# Editing a minibinder against a Colossusvirus tail protein

The starting design was a 63-residue minibinder that met its target, a Colossusvirus tail protein, with a helix and a strand. The helix rested on a largely hydrophobic surface, while the strand ran alongside one of the target's own. Everything said here about structures and binding outcomes comes from computed predictions, not measurements.

Target sequence: MPHSLDAIANRVRMADPNLLHLSLEADLLHTLLLQSEWPPEWHHVTRFNPLDRLESAISLIERFFPGWDFGVQYRFDDKTDEKYASAVLSTPNGSTVYSEEVRGGCIAMPKATCLVLLRGLKDQLSHAA

Starting binder sequence: MTLEEEVERLARRARRWLRRYYRERGEEFRPVSVVVLGGEPPVLVNAGLPDEDFRALQRALRR

This is the structural model for those sequences.
């Protein structure tokens, strides 16, 4: 299902992190539910919102990539006045590394986290096939 | 407070202090990064400051 992950990832990348995206949240979670069983609360976007809350996005990382190292960084470029959120997901020994960077400040951290999750899932599923 | 709000608060405090610190020394402003590792509270990361300056920032923000 790499193409459905690509479609969701493109929609997430285009989403403005300053807005609520309830429909996209639902589609994202639905796509991910096809990969694994979920706690009941994760079916309710008003209670589990990985595009809007960093803690929710990190919970997805922990579920799909248990034991992997994860970090997300806020950086500000004082020459261009641009803010970035940059997420990295890697195996503990660094043999496999996924990264995503998006424009936007701290509010874009959930977006960057969801994107790195989707990149990791796409890559893992492609290699398992 | 959300993790994102904690990051924003820490970043704002650090940037404000560093801007004053370098202005008083007549030096060009140098930024730091703020990182969330796993689900832990955010921390400052030295991304280009002399170690002495970074330690001074950390001491100033421990309050």
């Amino acid at each position: 299902m790499p193409h459905s992950l690509d479609a969701i990832a493109n929609r997430v990348r285009m989403a403005d992190p300053n807005l609520l995206h309830l429909s996209l949240e639902a589609d994202l979670l639905h796509t991910l539910l096809l990969q694994s069983e979920w706690p009941p609360e994760w079916h309710h976007v008003t209670r589990f919102n990985p595009l809007d809350r960093l803690e929710s996005a990190i919970s997805l990382i922990e579920r799909f990539f248990p034991g992997w190292d994860f970090g997300v960084q806020y950086r500000f470029d004082d020459k261009t006045d641009e803010k970035y959120a940059s997420a990295v997901l890697s195996t503990p020994n660094g043999s496999t590394v996924y990264s995503e960077e998006v424009r936007g400040g701290c509010i874009a951290m959930p977006k960057a986290t969801c994107l790195v999750l989707l990149r990791g899932l796409k890559d893992q599923l492609s290699h398992a096939a | 407070m959300t993790l994102e709000e904690e990051v924003e608060r820490l970043a704002r405090r650090a940037r404000r202090w560093l801007r004053r610190y370098y202005r008083e020394r007549g030096e060009e402003f140098r930024p730091v990064s703020v990182v969330v590792l796993g689900g832990e509270p955010p921390v400052l990361v030295n991304a280009g400051l002399p170690d002495e300056d970074f330690r001074a920032l950390q001491r100033a923000l421990r309050r």

On the binder's helix, Leu3, Glu4, Val7 and Ala11 covered a patch that included target Leu54, Tyr74, Cys106, Met109 and Pro110. Along the strand and just beyond it, binder Val34, Val36 and Gly38 made backbone hydrogen bonds with target Tyr74, Val72 and Phe70, respectively.

A script chose the edits. Each mutant was built from, and compared with, the best design so far, called the parent.

## 1. L3P + G39E

Binder Leu3 lay against target Leu54 and Glu55, while Gly39, in a binder loop, grazed target Ile58 and Glu62. The mutant was predicted to be very harmful, with no reliable placement on the target. Proline may have covered the surface less well than leucine, or the new glutamate may have been repelled by target Glu62.

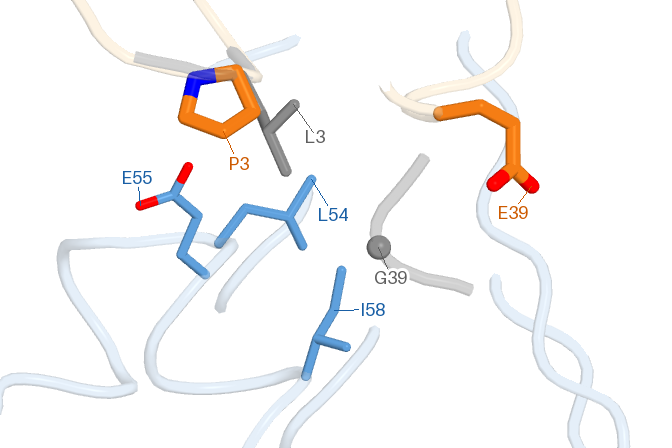
L3P + G39E overlaid on the parent's pose near target Leu54, Glu55 and Ile58, with old side chains in gray, new ones in orange and target residues in blue. These views use one predicted model apiece and draw its polar contacts as dashes; the text counts only contacts that most of the models share.

## 2. E4L + G38V

Binder Glu4 touched target Leu54, Cys106 and Pro110 and hydrogen-bonded to the Leu54 backbone. Binder Gly38 paired with the backbone of target Phe70. These edits were predicted to be strongly deleterious, leaving the binder's position uncertain. Leucine seems compatible with that nonpolar patch, so one possibility is that valine restricted a loop that needed glycine's flexibility.

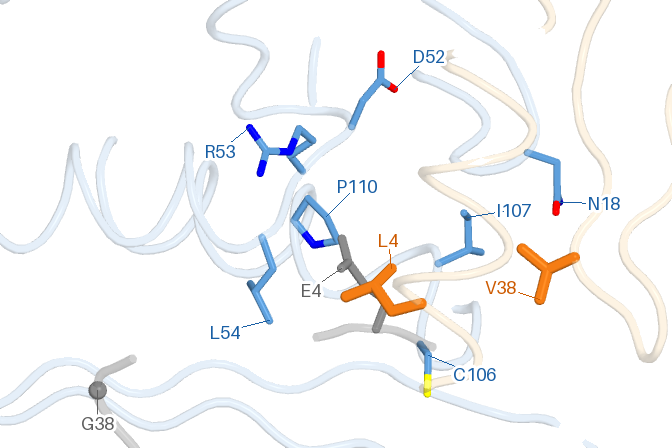
E4L + G38V, with target residues including Leu54, Cys106, Ile107 and Pro110.

## 3. A11V + F29K

Ala11, on the binder's helix, sat against target Tyr74, and Phe29, in the following loop, met target Asp78. The pair was predicted to be highly harmful, and no convincing complex emerged. Lysine should be comfortable near an aspartate, which casts some suspicion on valine: it is bulkier than alanine and less suited to helices.

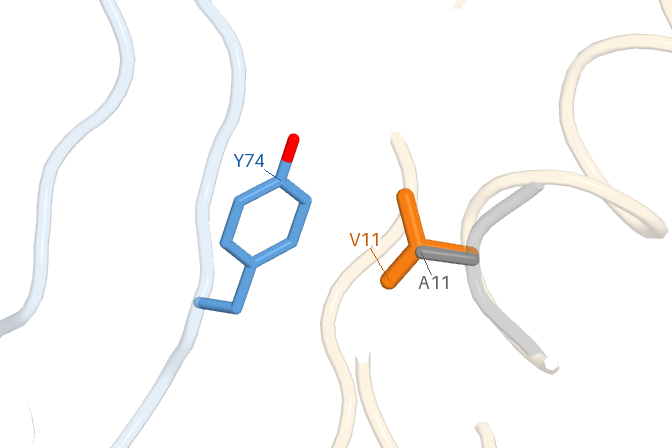
A11V superimposed on the parent's pose beside target Tyr74.

## 4. V7L + S33Y

Binder Val7 nestled among target Tyr74, Cys106 and Met109, while Ser33, on the binder's strand, hydrogen-bonded to target Gln73. Enlarging both was predicted to be severely deleterious. The binder could not be placed with confidence, perhaps because leucine crowded the helix's seat or tyrosine could not reproduce serine's short polar link.

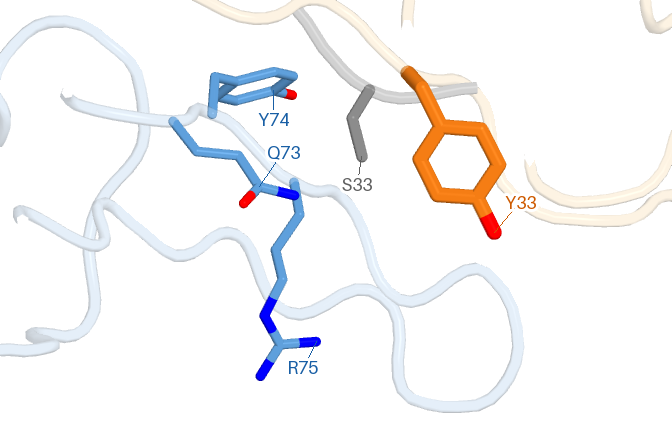
S33Y laid over the parent's pose, with target Gln73, Tyr74 and Arg75.

## 5. E4R + R15K

Both edits fell on the binder's helix, where Glu4 met target Leu54, Cys106 and Pro110, and Arg15 leaned on target Phe76. This mutant was predicted to be very harmful and gave no dependable binding arrangement. A long, positive arginine may have fitted poorly at position 4, and lysine lacks the flat guanidinium group that lets arginine stack on aromatic rings.

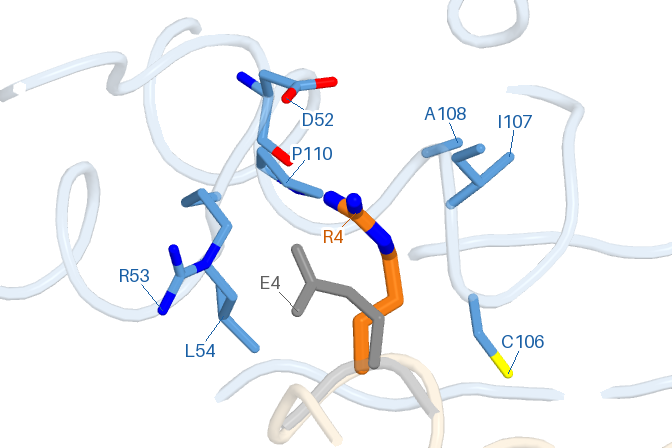
E4R overlaid on the parent's pose, near target Arg53, Leu54, Cys106 and Pro110.

## 6. T2E + V34A

Near the binder's N terminus, Thr2 touched target Arg53, while binder Val34 paired with the backbone of target Tyr74. The combination was predicted to be strongly deleterious, with no trustworthy pose. Alanine can make the same backbone bonds as valine but favors strands less, so the pairing may have weakened indirectly.

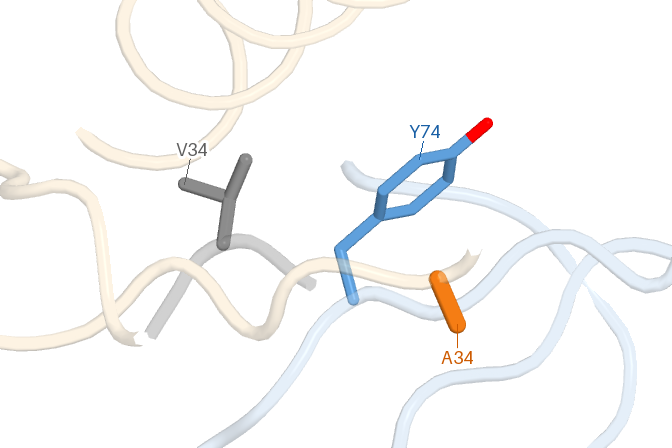
V34A superimposed on the parent's pose next to target Tyr74.

## 7. S33V + V34L

These neighbors on the binder's strand both made hydrogen bonds, Ser33 to target Gln73 and Val34 to the backbone of target Tyr74. Replacing them was predicted to be highly harmful, and the interface became uncertain. Either the loss of serine's hydroxyl or leucine's different branching could have unsettled the strand.

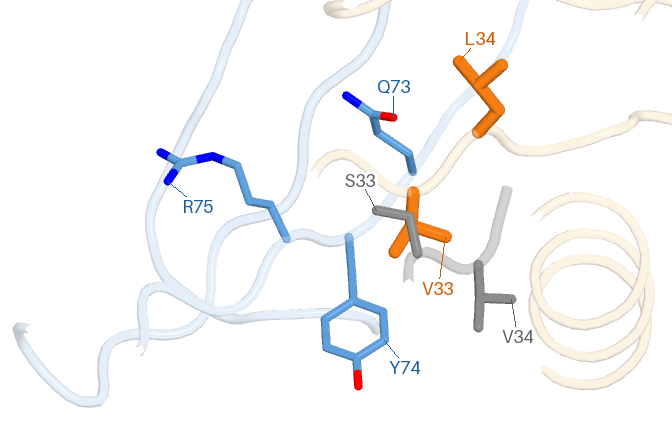
S33V + V34L alongside target Gln73, Tyr74 and Arg75.

## 8. Y21R + V36F

Tyr21, on the binder's helix, had no consistent target contact. Binder Val36 rested against target Leu54 and paired with the backbone of target Val72. The edits were predicted to be severely deleterious, yielding no credible complex. Phenylalanine may have been too large for valine's space, though losing Tyr21 could also have disturbed the binder's fold.

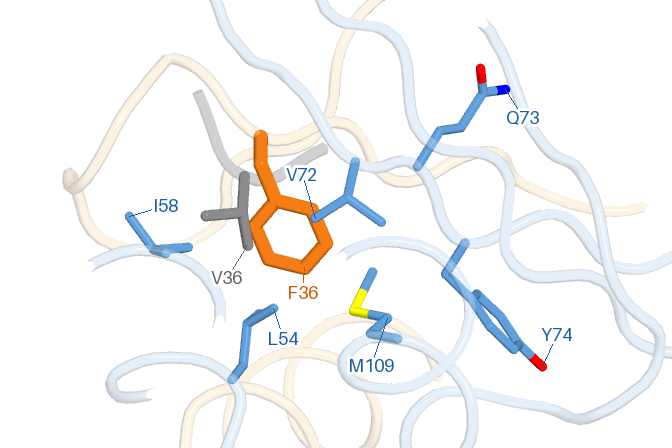
V36F laid over the parent's pose among target Leu54, Ile58, Val72, Tyr74 and Met109.

## 9. R15F + V34S

Binder Arg15 lay against target Phe76, and binder Val34 joined the strand to the backbone of target Tyr74. This pair was predicted to be very harmful. With no reliable pose, it was unclear whether the new phenylalanine met target Phe76. Serine may have cost the strand some of the stability that valine supplied.

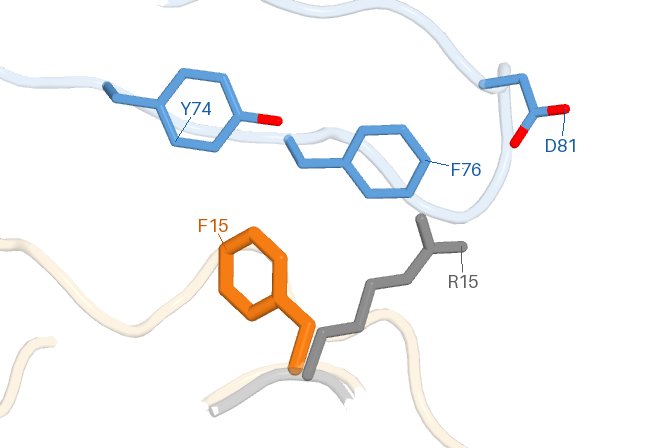
R15F overlaid on the parent's pose, with target Tyr74, Phe76 and Asp81.

## 10. F29P + L37R

Binder Phe29 contacted target Asp78 from its loop, and Leu37, on the binder's strand, brushed target Phe70 and Gly71. The mutant was predicted to be beneficial and became the parent.

Pro29 only grazed target Asp78, and Arg37 kept leucine's faint contacts. Binder Thr2 lost its contact with target Arg53, and binder Gly38 its bond to target Phe70, so the contacts do not explain the gain. Proline may have stiffened the loop, or arginine may have suited a partly exposed site.

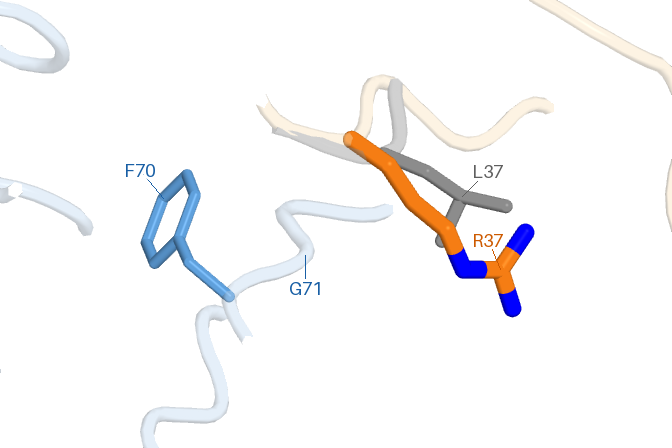
L37R beside target Phe70 and Gly71.

## 11. E4S + S33D

In the new parent, binder Glu4 still met target Leu54, Cys106 and Pro110, and binder Ser33 still hydrogen-bonded to target Gln73. These edits were predicted to be strongly deleterious, leaving no well-defined complex. Serine may have been too small to cover the patch at position 4, while aspartate is generally a poor strand former.

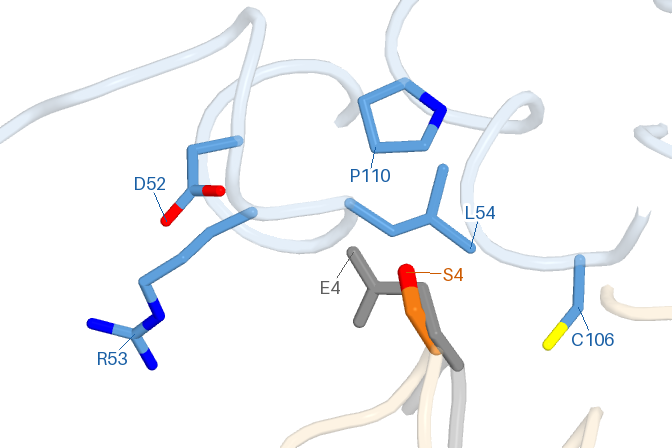
E4S with target Asp52, Arg53, Leu54, Cys106 and Pro110.

## 12. V32H + V34H

On the binder's strand, Val32 lightly touched target Tyr74 and Phe76, and Val34 paired with the Tyr74 backbone. The histidines were predicted to be highly harmful, and the binder's placement was unresolved. Trading beta-branched, hydrophobic residues for polar rings plausibly destabilized the strand.

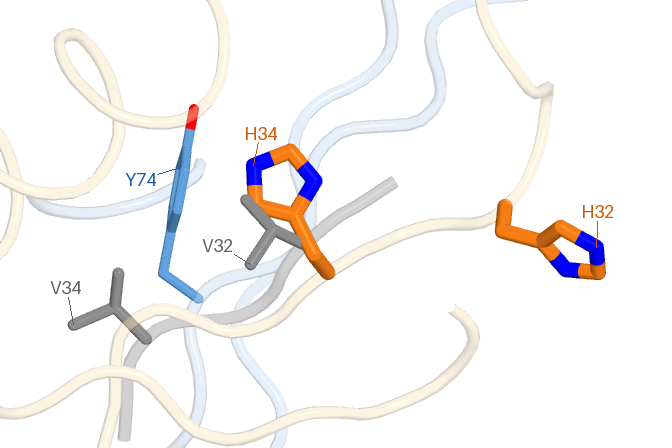
V32H + V34H superimposed on the parent's pose near target Tyr74.

## 13. E4V + E8Q

Binder Glu4 hydrogen-bonded to the backbone of target Leu54 and touched that residue, Cys106 and Pro110. One helical turn along, binder Glu8 also met target Cys106. Removing both charges was predicted to be helpful, and the edits were carried forward.

Val4 gave up target Leu54 but sat against target Cys106, Ile107 and Pro110, while Gln8 kept the Cys106 contact. Farther away, binder Arg15 reached target Asp78, and binder Pro31 met target Arg75 and Asp77. A compact hydrophobic side chain may suit position 4, although valine's contribution cannot be separated from glutamine's. Leucine, arginine and serine had also arrived there with other edits, so none was tested cleanly.

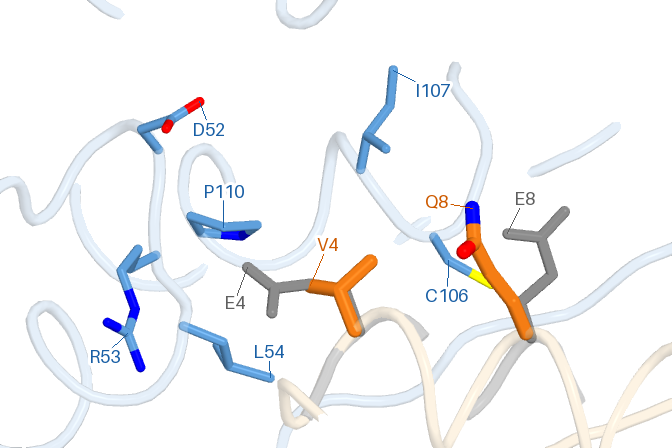
E4V + E8Q near target Leu54, Cys106, Ile107 and Pro110.

## 14. V32F + V35Q

In this parent, binder Val32 made a backbone hydrogen bond with target Phe76, and Val35, on the same strand, touched target Gln73. The pair was predicted to be beneficial, making this mutant the parent.

Phe32 kept the backbone bond and added side-chain packing against target Tyr74 and Phe76. Gln35 stayed against target Gln73, though binder Ser33 no longer did. The bond from binder Gly38 to target Phe70, which had reappeared in the parent, was lost again. Clustering of the aromatic rings is a likely reason for the gain, but Gln35 may have contributed.

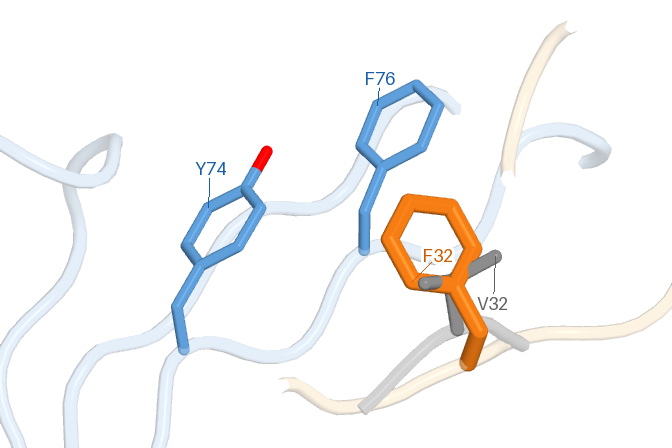
V32F with target Tyr74 and Phe76.

## 15. V7E + A11D

Binder Val7 sat among target Tyr74, Cys106 and Met109, with binder Ala11 against the same tyrosine. Making both acidic was predicted to be severely deleterious, and no reliable pose remained. Burying carboxylates against a largely nonpolar surface would strip them of water with little compensation, a likely cause here.

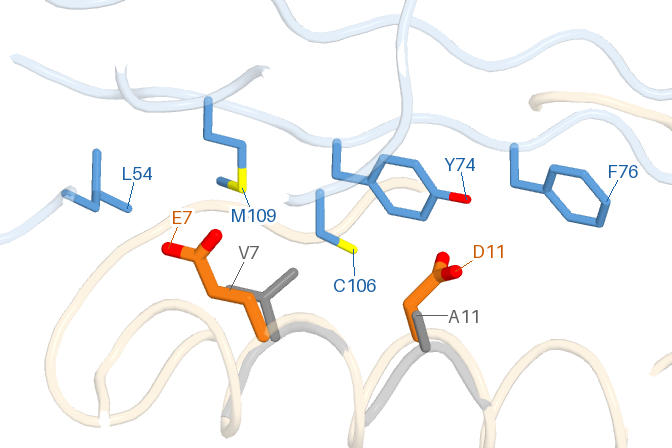
V7E + A11D laid over the parent's pose, with target Leu54, Tyr74, Phe76, Cys106 and Met109.

## 16. M1Q + R15N

Binder Met1 only skimmed target Glu55. Binder Arg15 lay against target Phe76 and Asp78, forming a salt bridge with the latter. The mutant was predicted to be harmful, though less drastically than the earlier setbacks.

Gln1 had no lasting target contact, and Asn15 kept target Phe76 but lost Asp78. Binder Gly38 regained its bond to target Phe70. The missing salt bridge seems the likeliest cost, since asparagine is short and uncharged.

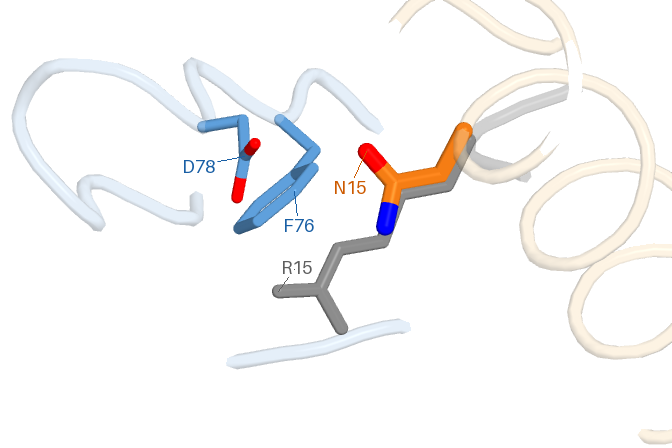
R15N beside target Phe76 and Asp78.

## 17. P31F + F32I

Pro31, just before the binder's strand, touched target Arg75 and Asp77, while binder Phe32 lay against target Tyr74 and Phe76. These edits were predicted to be strongly deleterious, so the parent was kept.

Phe31 retained only target Asp77. Ile32 kept its packing and backbone bond with target Phe76 but lost Tyr74, and binder Arg15 no longer rested against target Asp78. Hydrogen bonds returned from binder Ser33 to target Gln73 and from binder Gly38 to target Phe70, but apparently could not offset the lost packing.

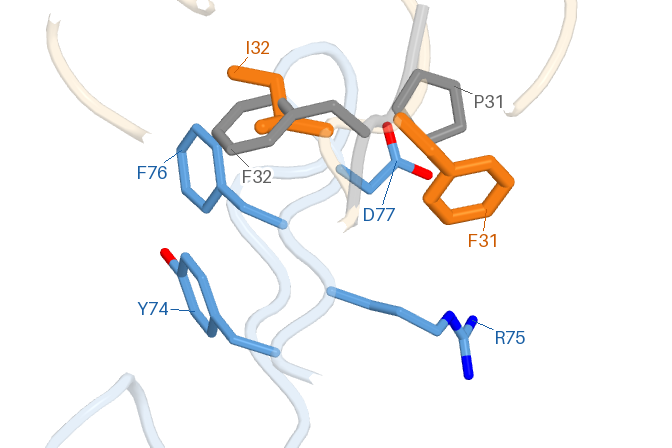
P31F + F32I with target Tyr74, Arg75, Phe76 and Asp77.

## The final design

The best design was mutant 14, carrying E4V + E8Q + F29P + V32F + V35Q + L37R. Together, these edits were predicted to be strongly beneficial relative to the start, and the interface was modelled with confidence.

Final binder sequence: MTLVEEVQRLARRARRWLRRYYRERGEEPRPFSVQVRGGEPPVLVNAGLPDEDFRALQRALRR

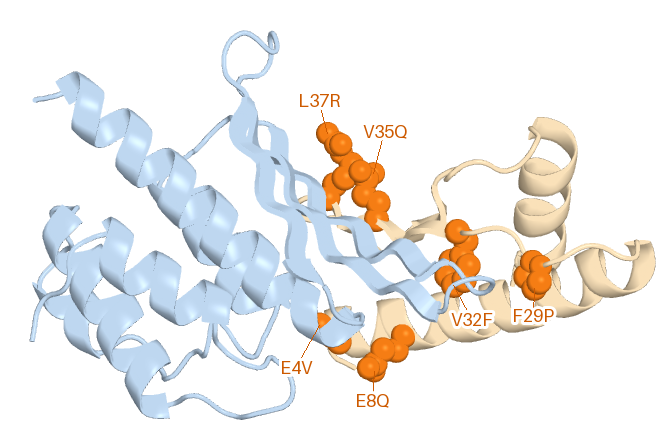
The whole final complex, with the target in pale blue, the binder in pale orange and side chains that differ from the start as orange spheres.

## What this target wants from a binder

Because every mutant combined edits, preferences at single positions are inferences.

On the binder's helix, the predictions favor a nonpolar face: Leu3 against target Leu54, Val4 against target Cys106, Ile107 and Pro110, and compact Val7 and Ala11 against target Tyr74. Neutral Gln8 borders that face. Farther along, they favor long, positive side chains, with binder Arg15 and Arg19 both forming salt bridges to target Asp78 in the final model.

On the binder's strand, they favor backbone pairing from positions 32, 34 and 36 to target Phe76, Tyr74 and Val72. The preferred arrangement has phenylalanine at 32, valines at 34 and 36, Gln35 against target Gln73, and prolines at 29 and 31 in the preceding loop.

The predictions argue against charge or extra bulk at binder positions 7 and 11, replacing the valines at 34 and 36, and giving up Arg15 or the packing of Pro31 and Phe32. Overall, they favor a well-paired strand and closely fitted side chains over keeping every peripheral hydrogen bond.